# Minibinder design against a Nocardioides DUF4288 protein

The target is a DUF4288 domain-containing protein from Nocardioides.

Target sequence: MIRWVYLIKYPEGVSIEDGERWYLGTHTQEAKQMAEHGLVSYKTWRALTAPVGTKSRSAEFLNQWVRVTELVFRDWDAYRASVIDAPIEYSGAPYGEKGFEYTTVFLGDEAPEYDLLREVPELP

Starting binder sequence: SKSLDVEMSFKNGKLIMSDSAEEIFEKIKEYLKENGEPVKARTVHKALKKLESKAFKIAKSDEEKLSSAYEFQELESDLNREYGVQ

This is the structural model for those sequences.
């Protein structure tokens, strides 16, 4: 399995309310078409943010991100088919060419690698 | 069209491209002009997917595919941030 995790934020000048309305109401509904090509899980969470004035560099970096989205593909062939070879024709955001900005991580073939409440990890 | 002629290879599992992000964007603009298409988020995205498809065709391992996926996500993110495309 290929797990693809996004941190997302909305463009400067776009309210979180407007971004969320479009992202949850339009973008993610169009993106569900990837299930035809082997998207097997599609989940999203609103990020919890540190209070204003928190003096951590981690809080400064993390507070810019509004939402975390997770996609799970069956394999790299499913990823290629849905994301690369036949990309969705998205309708776009109502507030401009940029719908959202993101940074991502890909996780290993099996997720989770460990369930640490139920198992002890193998050490090198 | 030769405008999307980006040389690609793998070294130690990592995708190596002949061009910088800025050079790739200039090649994408030339490609779109040659095909009578406007420079917009959607058309740039489709052109990037053509380049990513080339990388996946030559990738032989999961590591090479992973590297290609990350490189093209970073490239798309740079173009969205720098050049106003999605």
């Amino acid at each position: 399995m290929i797990r693809w995790v996004y941190l997302i934020k909305y463009p400067e000048g776009v309210s979180i309310e407007d971004g969320e309305r479009w992202y949850l109401g339009t973008h993610t509904q169009e993106a569900k078409q990837m299930a035809e090509h082997g998207l097997v899980s599609y989940k999203t969470w609103r990020a919890l943010t540190a209070p204003v004035g928190t003096k951590s560099r981690s809080a400064e970096f993390l507070n810019q991100w509004v939402r975390v989205t997770e996609l799970v593909f069956r394999d790299w062939d499913a990823y290629r088919a849905s994301v690369i070879d036949a990309p969705i024709e998205y309708s776009g955001a109502p507030y401009g060419e940029k719908g959202f900005e993101y940074t991502t991580v890909f996780l290993g073939d099996e997720a989770p690698e460990y369930d640490l409440l139920r198992e002890v990890p193998e050490l090198p | 069209s030769k405008s999307l002629d980006v040389e690609m290879s793998f070294k130690n599992g990592k995708l190596i491209m002949s061009d910088s992000a800025e050079e790739i964007f200039e090649k994408i603009k030339e490609y779109l002009k040659e095909n009578g298409e406007p420079v917009k988020a959607r058309t740039v995205h489709k052109a990037l997917k053509k380049l990513e498809s080339k990388a996946f065709k030559i990738a032989k391992s999961d590591e090479e595919k992973l590297s290609s996926a990350y490189e093209f996500q970073e490239l798309e993110s740079d173009l969205n941030r720098e050049y106003g495309v999605q």

All structures and binding outcomes here come from computation, and none has been measured.

## Q73→N/Q86→L

This mutant is predicted to boost binding greatly and becomes the running best. In the binder's third helix, N73 keeps glutamine's packing on target W4 and F106 and adds Y102 and T104, though it gives up a hydrogen bond to Y79. In the terminal loop, Q86 only grazes target E97, whereas L86 nestles against Y90, F100 and Y102. Leucine plausibly suits this aromatic patch, but either mutation could drive the gain.

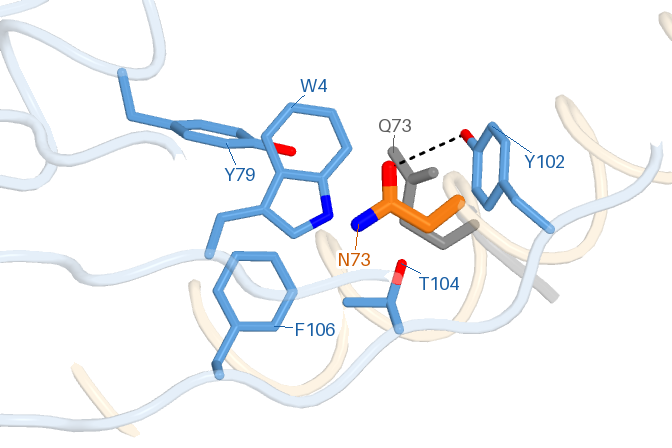
Q73→N beside target W4, Y79, Y102, T104 and F106, with the old side chain gray, the new one orange and target residues blue. Each close-up shows one of several predicted models, with close polar atoms joined by dashes; the text follows the consensus of the predictions, so the two can differ.

## N73→M/L86→V

Predicted binding is sharply reduced. M73 still reaches target W4 and F106 but loses Y102 and T104, while the shorter V86 leaves the aromatic patch. The binder shifts, and its R42 loses a salt bridge to target E89. The two mutations' effects cannot be separated.

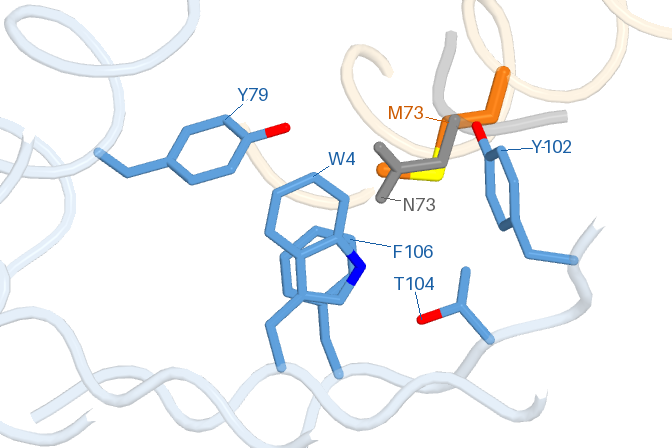
N73→M with target W4, Y79, Y102, T104 and F106.

## R42→E/S77→Y

The pair badly underperforms in silico, and no reliable pose emerges. In the running best, R42 in the second helix pairs with target E89, and S77 in the third hydrogen-bonds to the backbone of target Y102. Charge repulsion from glutamate or crowding from tyrosine could be responsible.

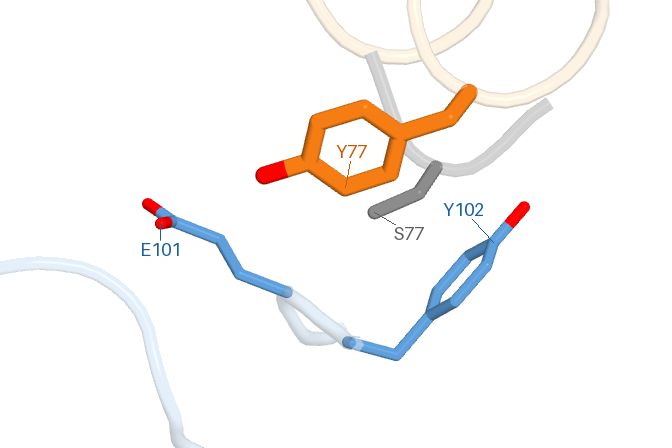
S77→Y near target E101 and Y102.

## K49→A/E52→R

By the model, this mutant is far less likely to bind, and its placement is uncertain. Both positions lie in the second helix, where K49 hydrogen-bonds to the backbone of target V83 and rests on P87, and E52 lies against I84. Alanine cannot supply lysine's reach or amino group, and arginine reverses a charge, so either may contribute.

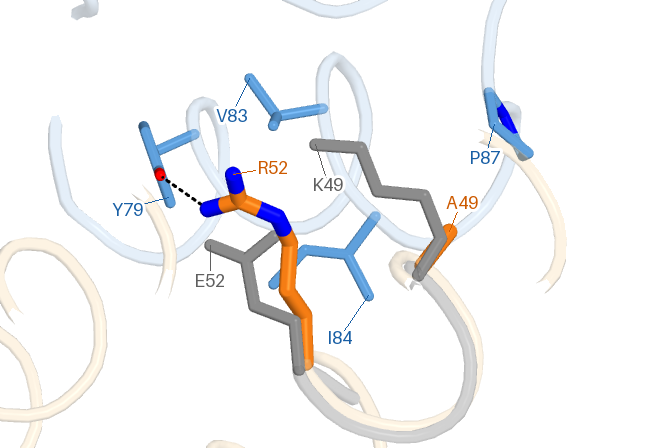
K49→A/E52→R near target Y79, V83, I84 and P87.

## K65→R

Arginine at this third-helix position is predicted to diminish binding. Both side chains are positive and both lie against target W76, so the contacts offer no explanation.

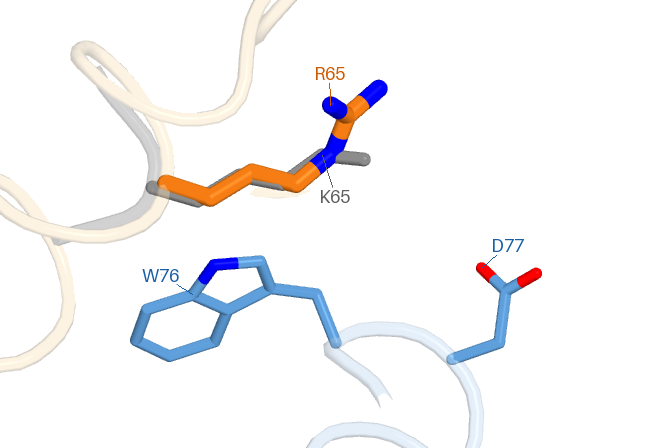
K65→R beside target W76 and D77.

## L86→F

Predicted binding is reduced. At the binder's tail, F86 keeps leucine's contacts with target Y90, F100 and Y102, and adds H27 and a backbone hydrogen bond with G99. Binder N73, however, stops packing on Y102. The larger ring may fill the patch at the expense of the neighbouring fit.

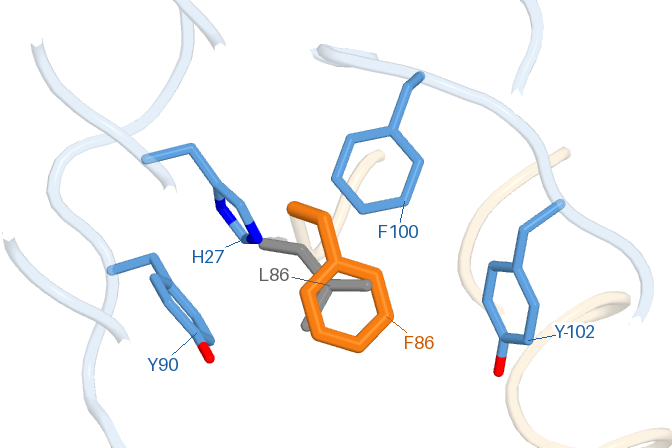
L86→F among target H27, Y90, F100 and Y102.

## E76→V

Valine underperforms by a wide margin in silico. Binder E76, in the third helix, hydrogen-bonds to target Y102. V76 has no polar group and hardly reaches that ring, and binder N73 also loses its packing there. A purely nonpolar side chain may suit this spot poorly.

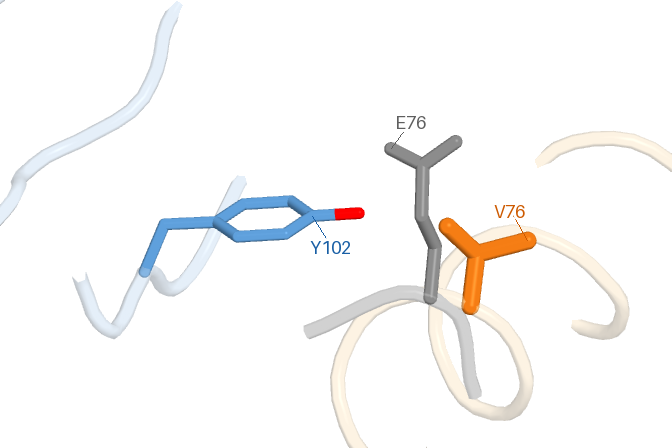
E76→V beside target Y102.

## K46→R

This mutation is predicted to diminish binding severely. From the second helix, both lysine and arginine form a salt bridge with target E89. The contacts leave the drop unexplained, but keeping the charge is evidently not enough for the model.

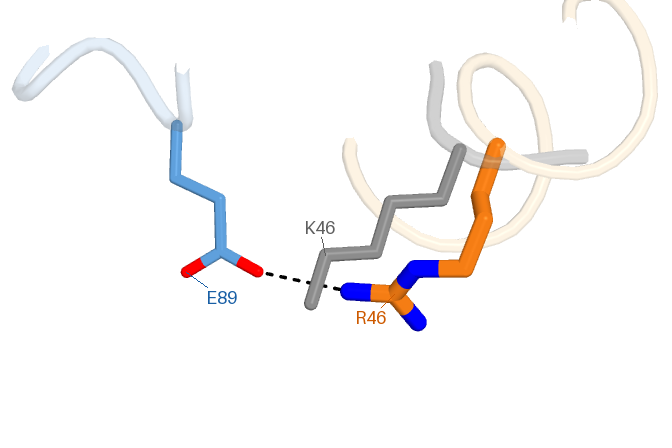
K46→R opposite target E89.

## N80→L

The mutant is much less likely to bind, by the model, which cannot place it with confidence. Late in the third helix, N80 makes a backbone hydrogen bond with target G99 and also bonds to the backbone of F100. Leucine lacks the amide that probably secures this target loop.

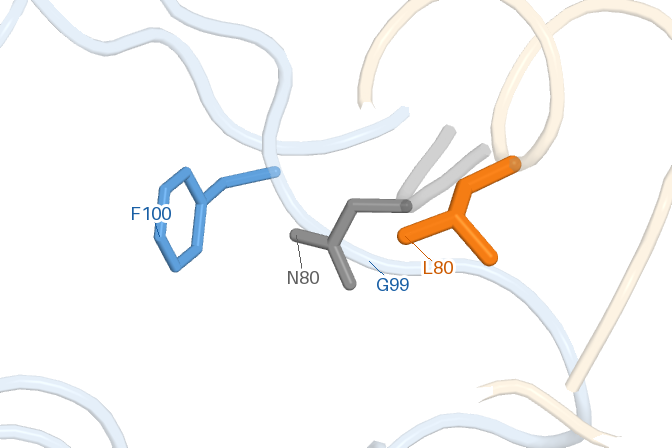
N80→L near target G99 and F100, with the mutant laid onto the earlier design's pose.

## E74→H

Histidine underperforms in silico. E74, in the third helix, has no lasting target contact, and H74 merely brushes target T104. Meanwhile binder K49, Y70 and N73 lose contacts with target V83, T104 and Y102, respectively, which suggests an indirect disturbance of the fit.

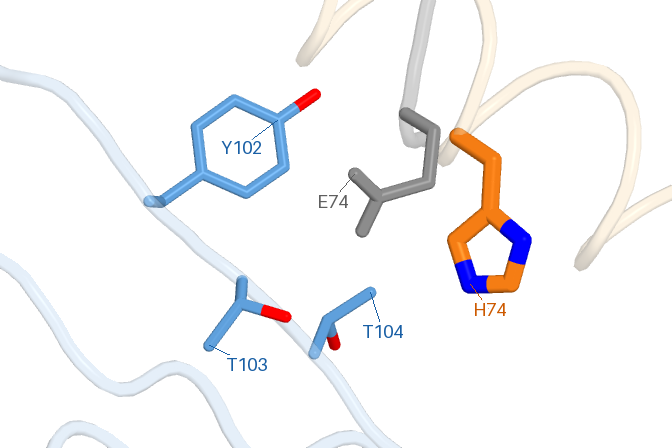
E74→H near target Y102, T103 and T104.

## N73→F

Predicted binding falls steeply. F73 lies along target Y102, T103 and T104, giving up asparagine's packing on W4 and F106 and its hydrogen bond to Y102. The pose moves, and binder R42 and K49 lose contacts. The ring is probably too bulky for this central position.

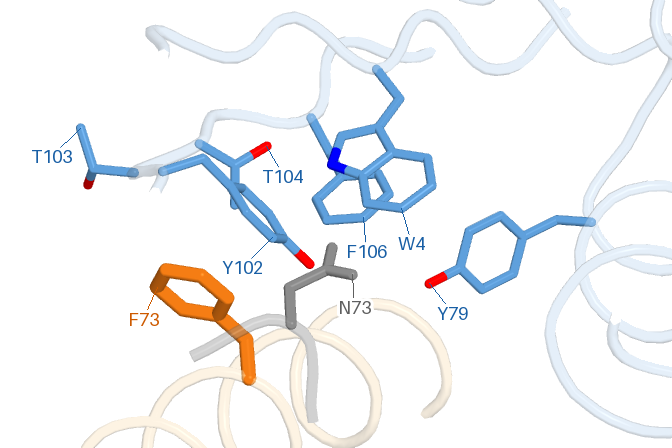
N73→F with target W4, Y79, Y102, T103, T104 and F106.

## E76→T

Threonine outperforms the running best in silico and is carried forward. T76 gives up glutamate's hydrogen bond and only grazes target Y102, so that bond is dispensable. Valine has a similar shape yet fares much worse, which suggests that the hydroxyl matters, although no contact shows how.

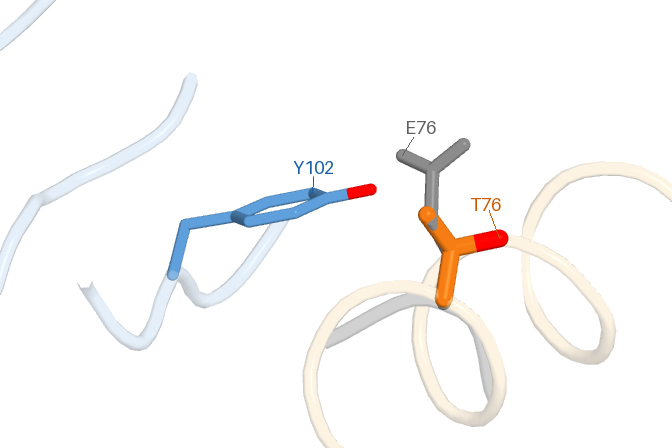
E76→T beside target Y102.

## K46→Y/T76→K

Together, these mutations are predicted to diminish binding greatly. Y46 trades the salt bridge with target E89 for a hydrogen bond to the backbone of Y90, while K76, like threonine, scarcely meets Y102. Binder K49, N80 and R81 lose contacts, and others form, including some with target E97. The lost charge pair is a plausible cause, but neither mutation is tested alone.

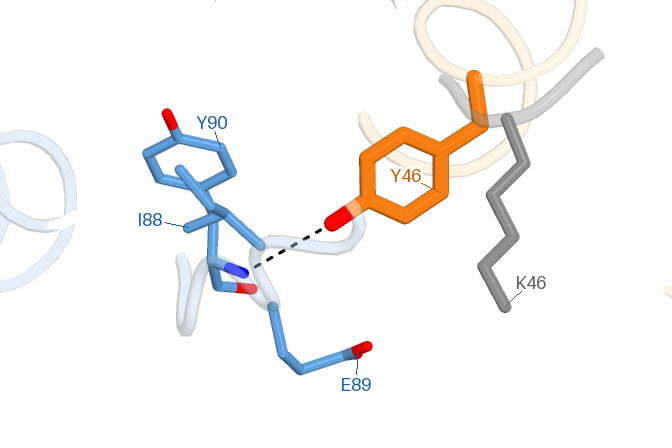
K46→Y near target I88, E89 and Y90.

## K57→D

Predicted binding is improved, and this mutant becomes the running best. K57, in the second helix, places a positive charge close to target R80. Aspartate turns that likely repulsion into a salt bridge, and binder S53 gains a hydrogen bond to the same arginine. Charge complementarity is the simplest explanation.

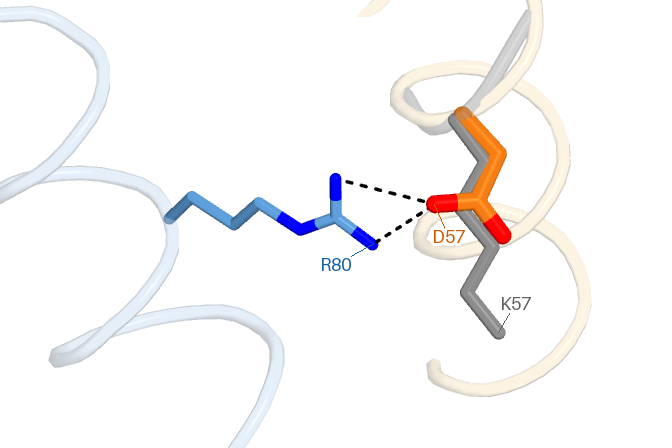
K57→D opposite target R80.

## K65→R

With T76 and D57 now in the binder, this mutation leaves predicted binding essentially unchanged. Arginine again lies on target W76 just as lysine does. It offers no advantage in either background, and K65 stays.

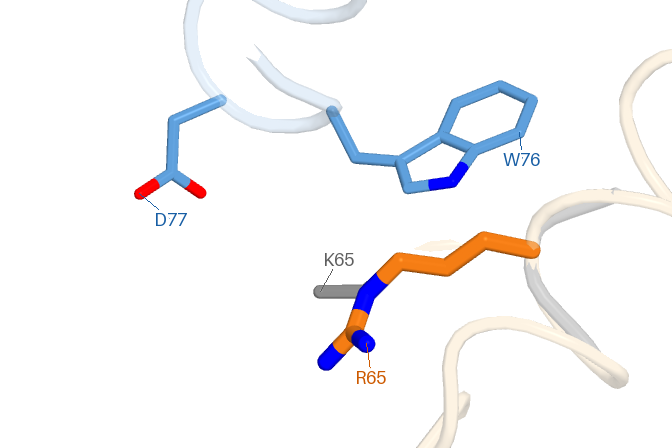
K65→R beside target W76 and D77.

## G84→S

Serine performs about as well as glycine in silico and is not kept. In the binder's terminal loop, G84 makes a backbone hydrogen bond with target A93. S84 bonds to the backbones of both A93 and E97, but binder Y83 loses its own bond to E97. These and other small gains and losses seem to cancel.

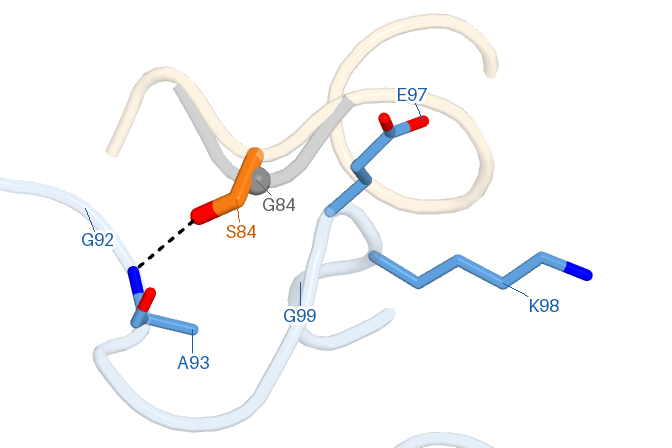
G84→S near target G92, A93, E97, K98 and G99.

## N80→L

On the updated running best, leucine again makes binding far less likely, by the model. L80 loses asparagine's hydrogen bonds to target G99 and F100 and only skims K98. Binder N73 and Y83 also lose contacts, and new ones from binder A41 and K49 do not compensate. This supports a need for a polar side chain against the target's loop backbone.

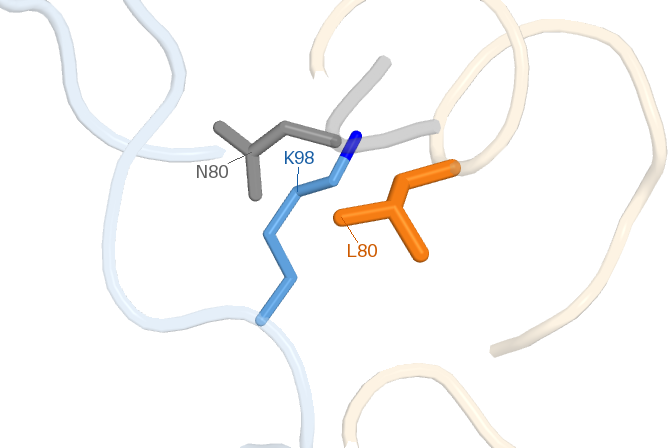
N80→L near target K98, with the old binder laid onto the new pose.

## E82→V

Predicted binding is strongly reduced. E82, near the end of the third helix, lightly touches target E97 and K98, while V82 makes no consistent contact. Binder N80 loses its bond to target G99, and binder R81 its salt bridge to E101. Valine is a poor helix former and may unsettle this stretch.

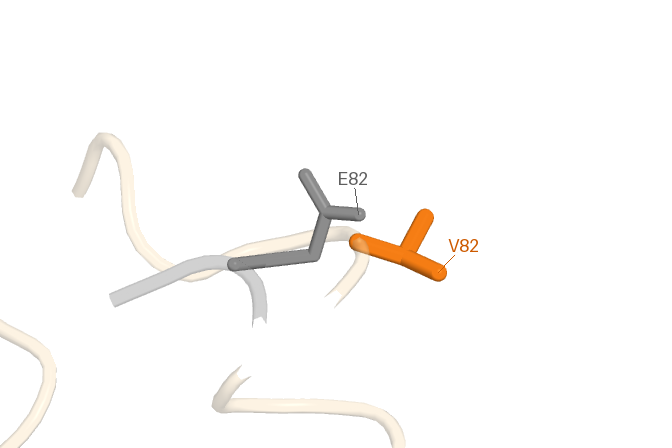
E82→V, with the old binder laid onto the new pose and no target residue close enough to draw.

## The overall best design

The best design carries K57→D/Q73→N/E76→T/Q86→L. It far outperforms the starting binder in silico, and its interface is predicted with confidence.

Final binder sequence: SKSLDVEMSFKNGKLIMSDSAEEIFEKIKEYLKENGEPVKARTVHKALKKLESKAFDIAKSDEEKLSSAYEFNELTSDLNREYGVL

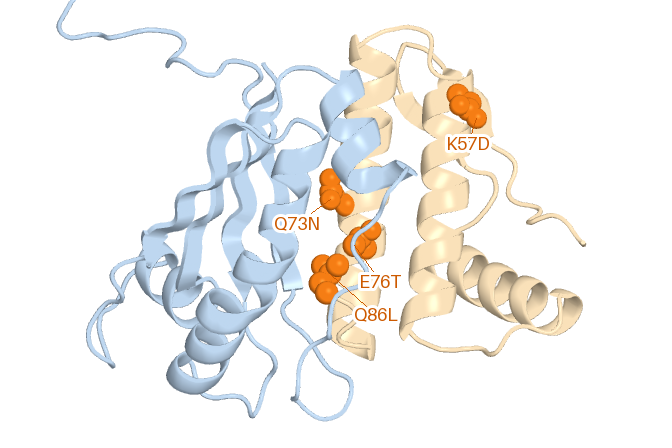
The final complex, with the target pale blue, the binder pale orange and side chains that differ from the start as orange spheres.

## What the target wants from a binder

The predictions favor a hydrophobic core in which binder F56, L66, A69 and Y70 cover target W76, Y79 and F106, although none of these positions is varied here. At the tail, leucine at binder position 86 suits target Y90 and F100 better than phenylalanine does.

Along the target's strand and loop from G99 to Y102, the model prefers compact polar side chains. Binder N73 hydrogen-bonds to Y79 and Y102 in the final complex, T76 rests on Y102, and S77 and N80 bond to the target's backbone. Around the edges, the favored design matches charges: binder K46 with target E89, D57 with R80, and R81 with E101.

The predictions argue against phenylalanine at binder position 73, valine at 76 or 82, leucine at 80 and arginine at 46, and against lysine at 57 facing target R80. They also counsel care with E74 and E82, where replacements reduce predicted binding even though these residues have little direct contact with the target.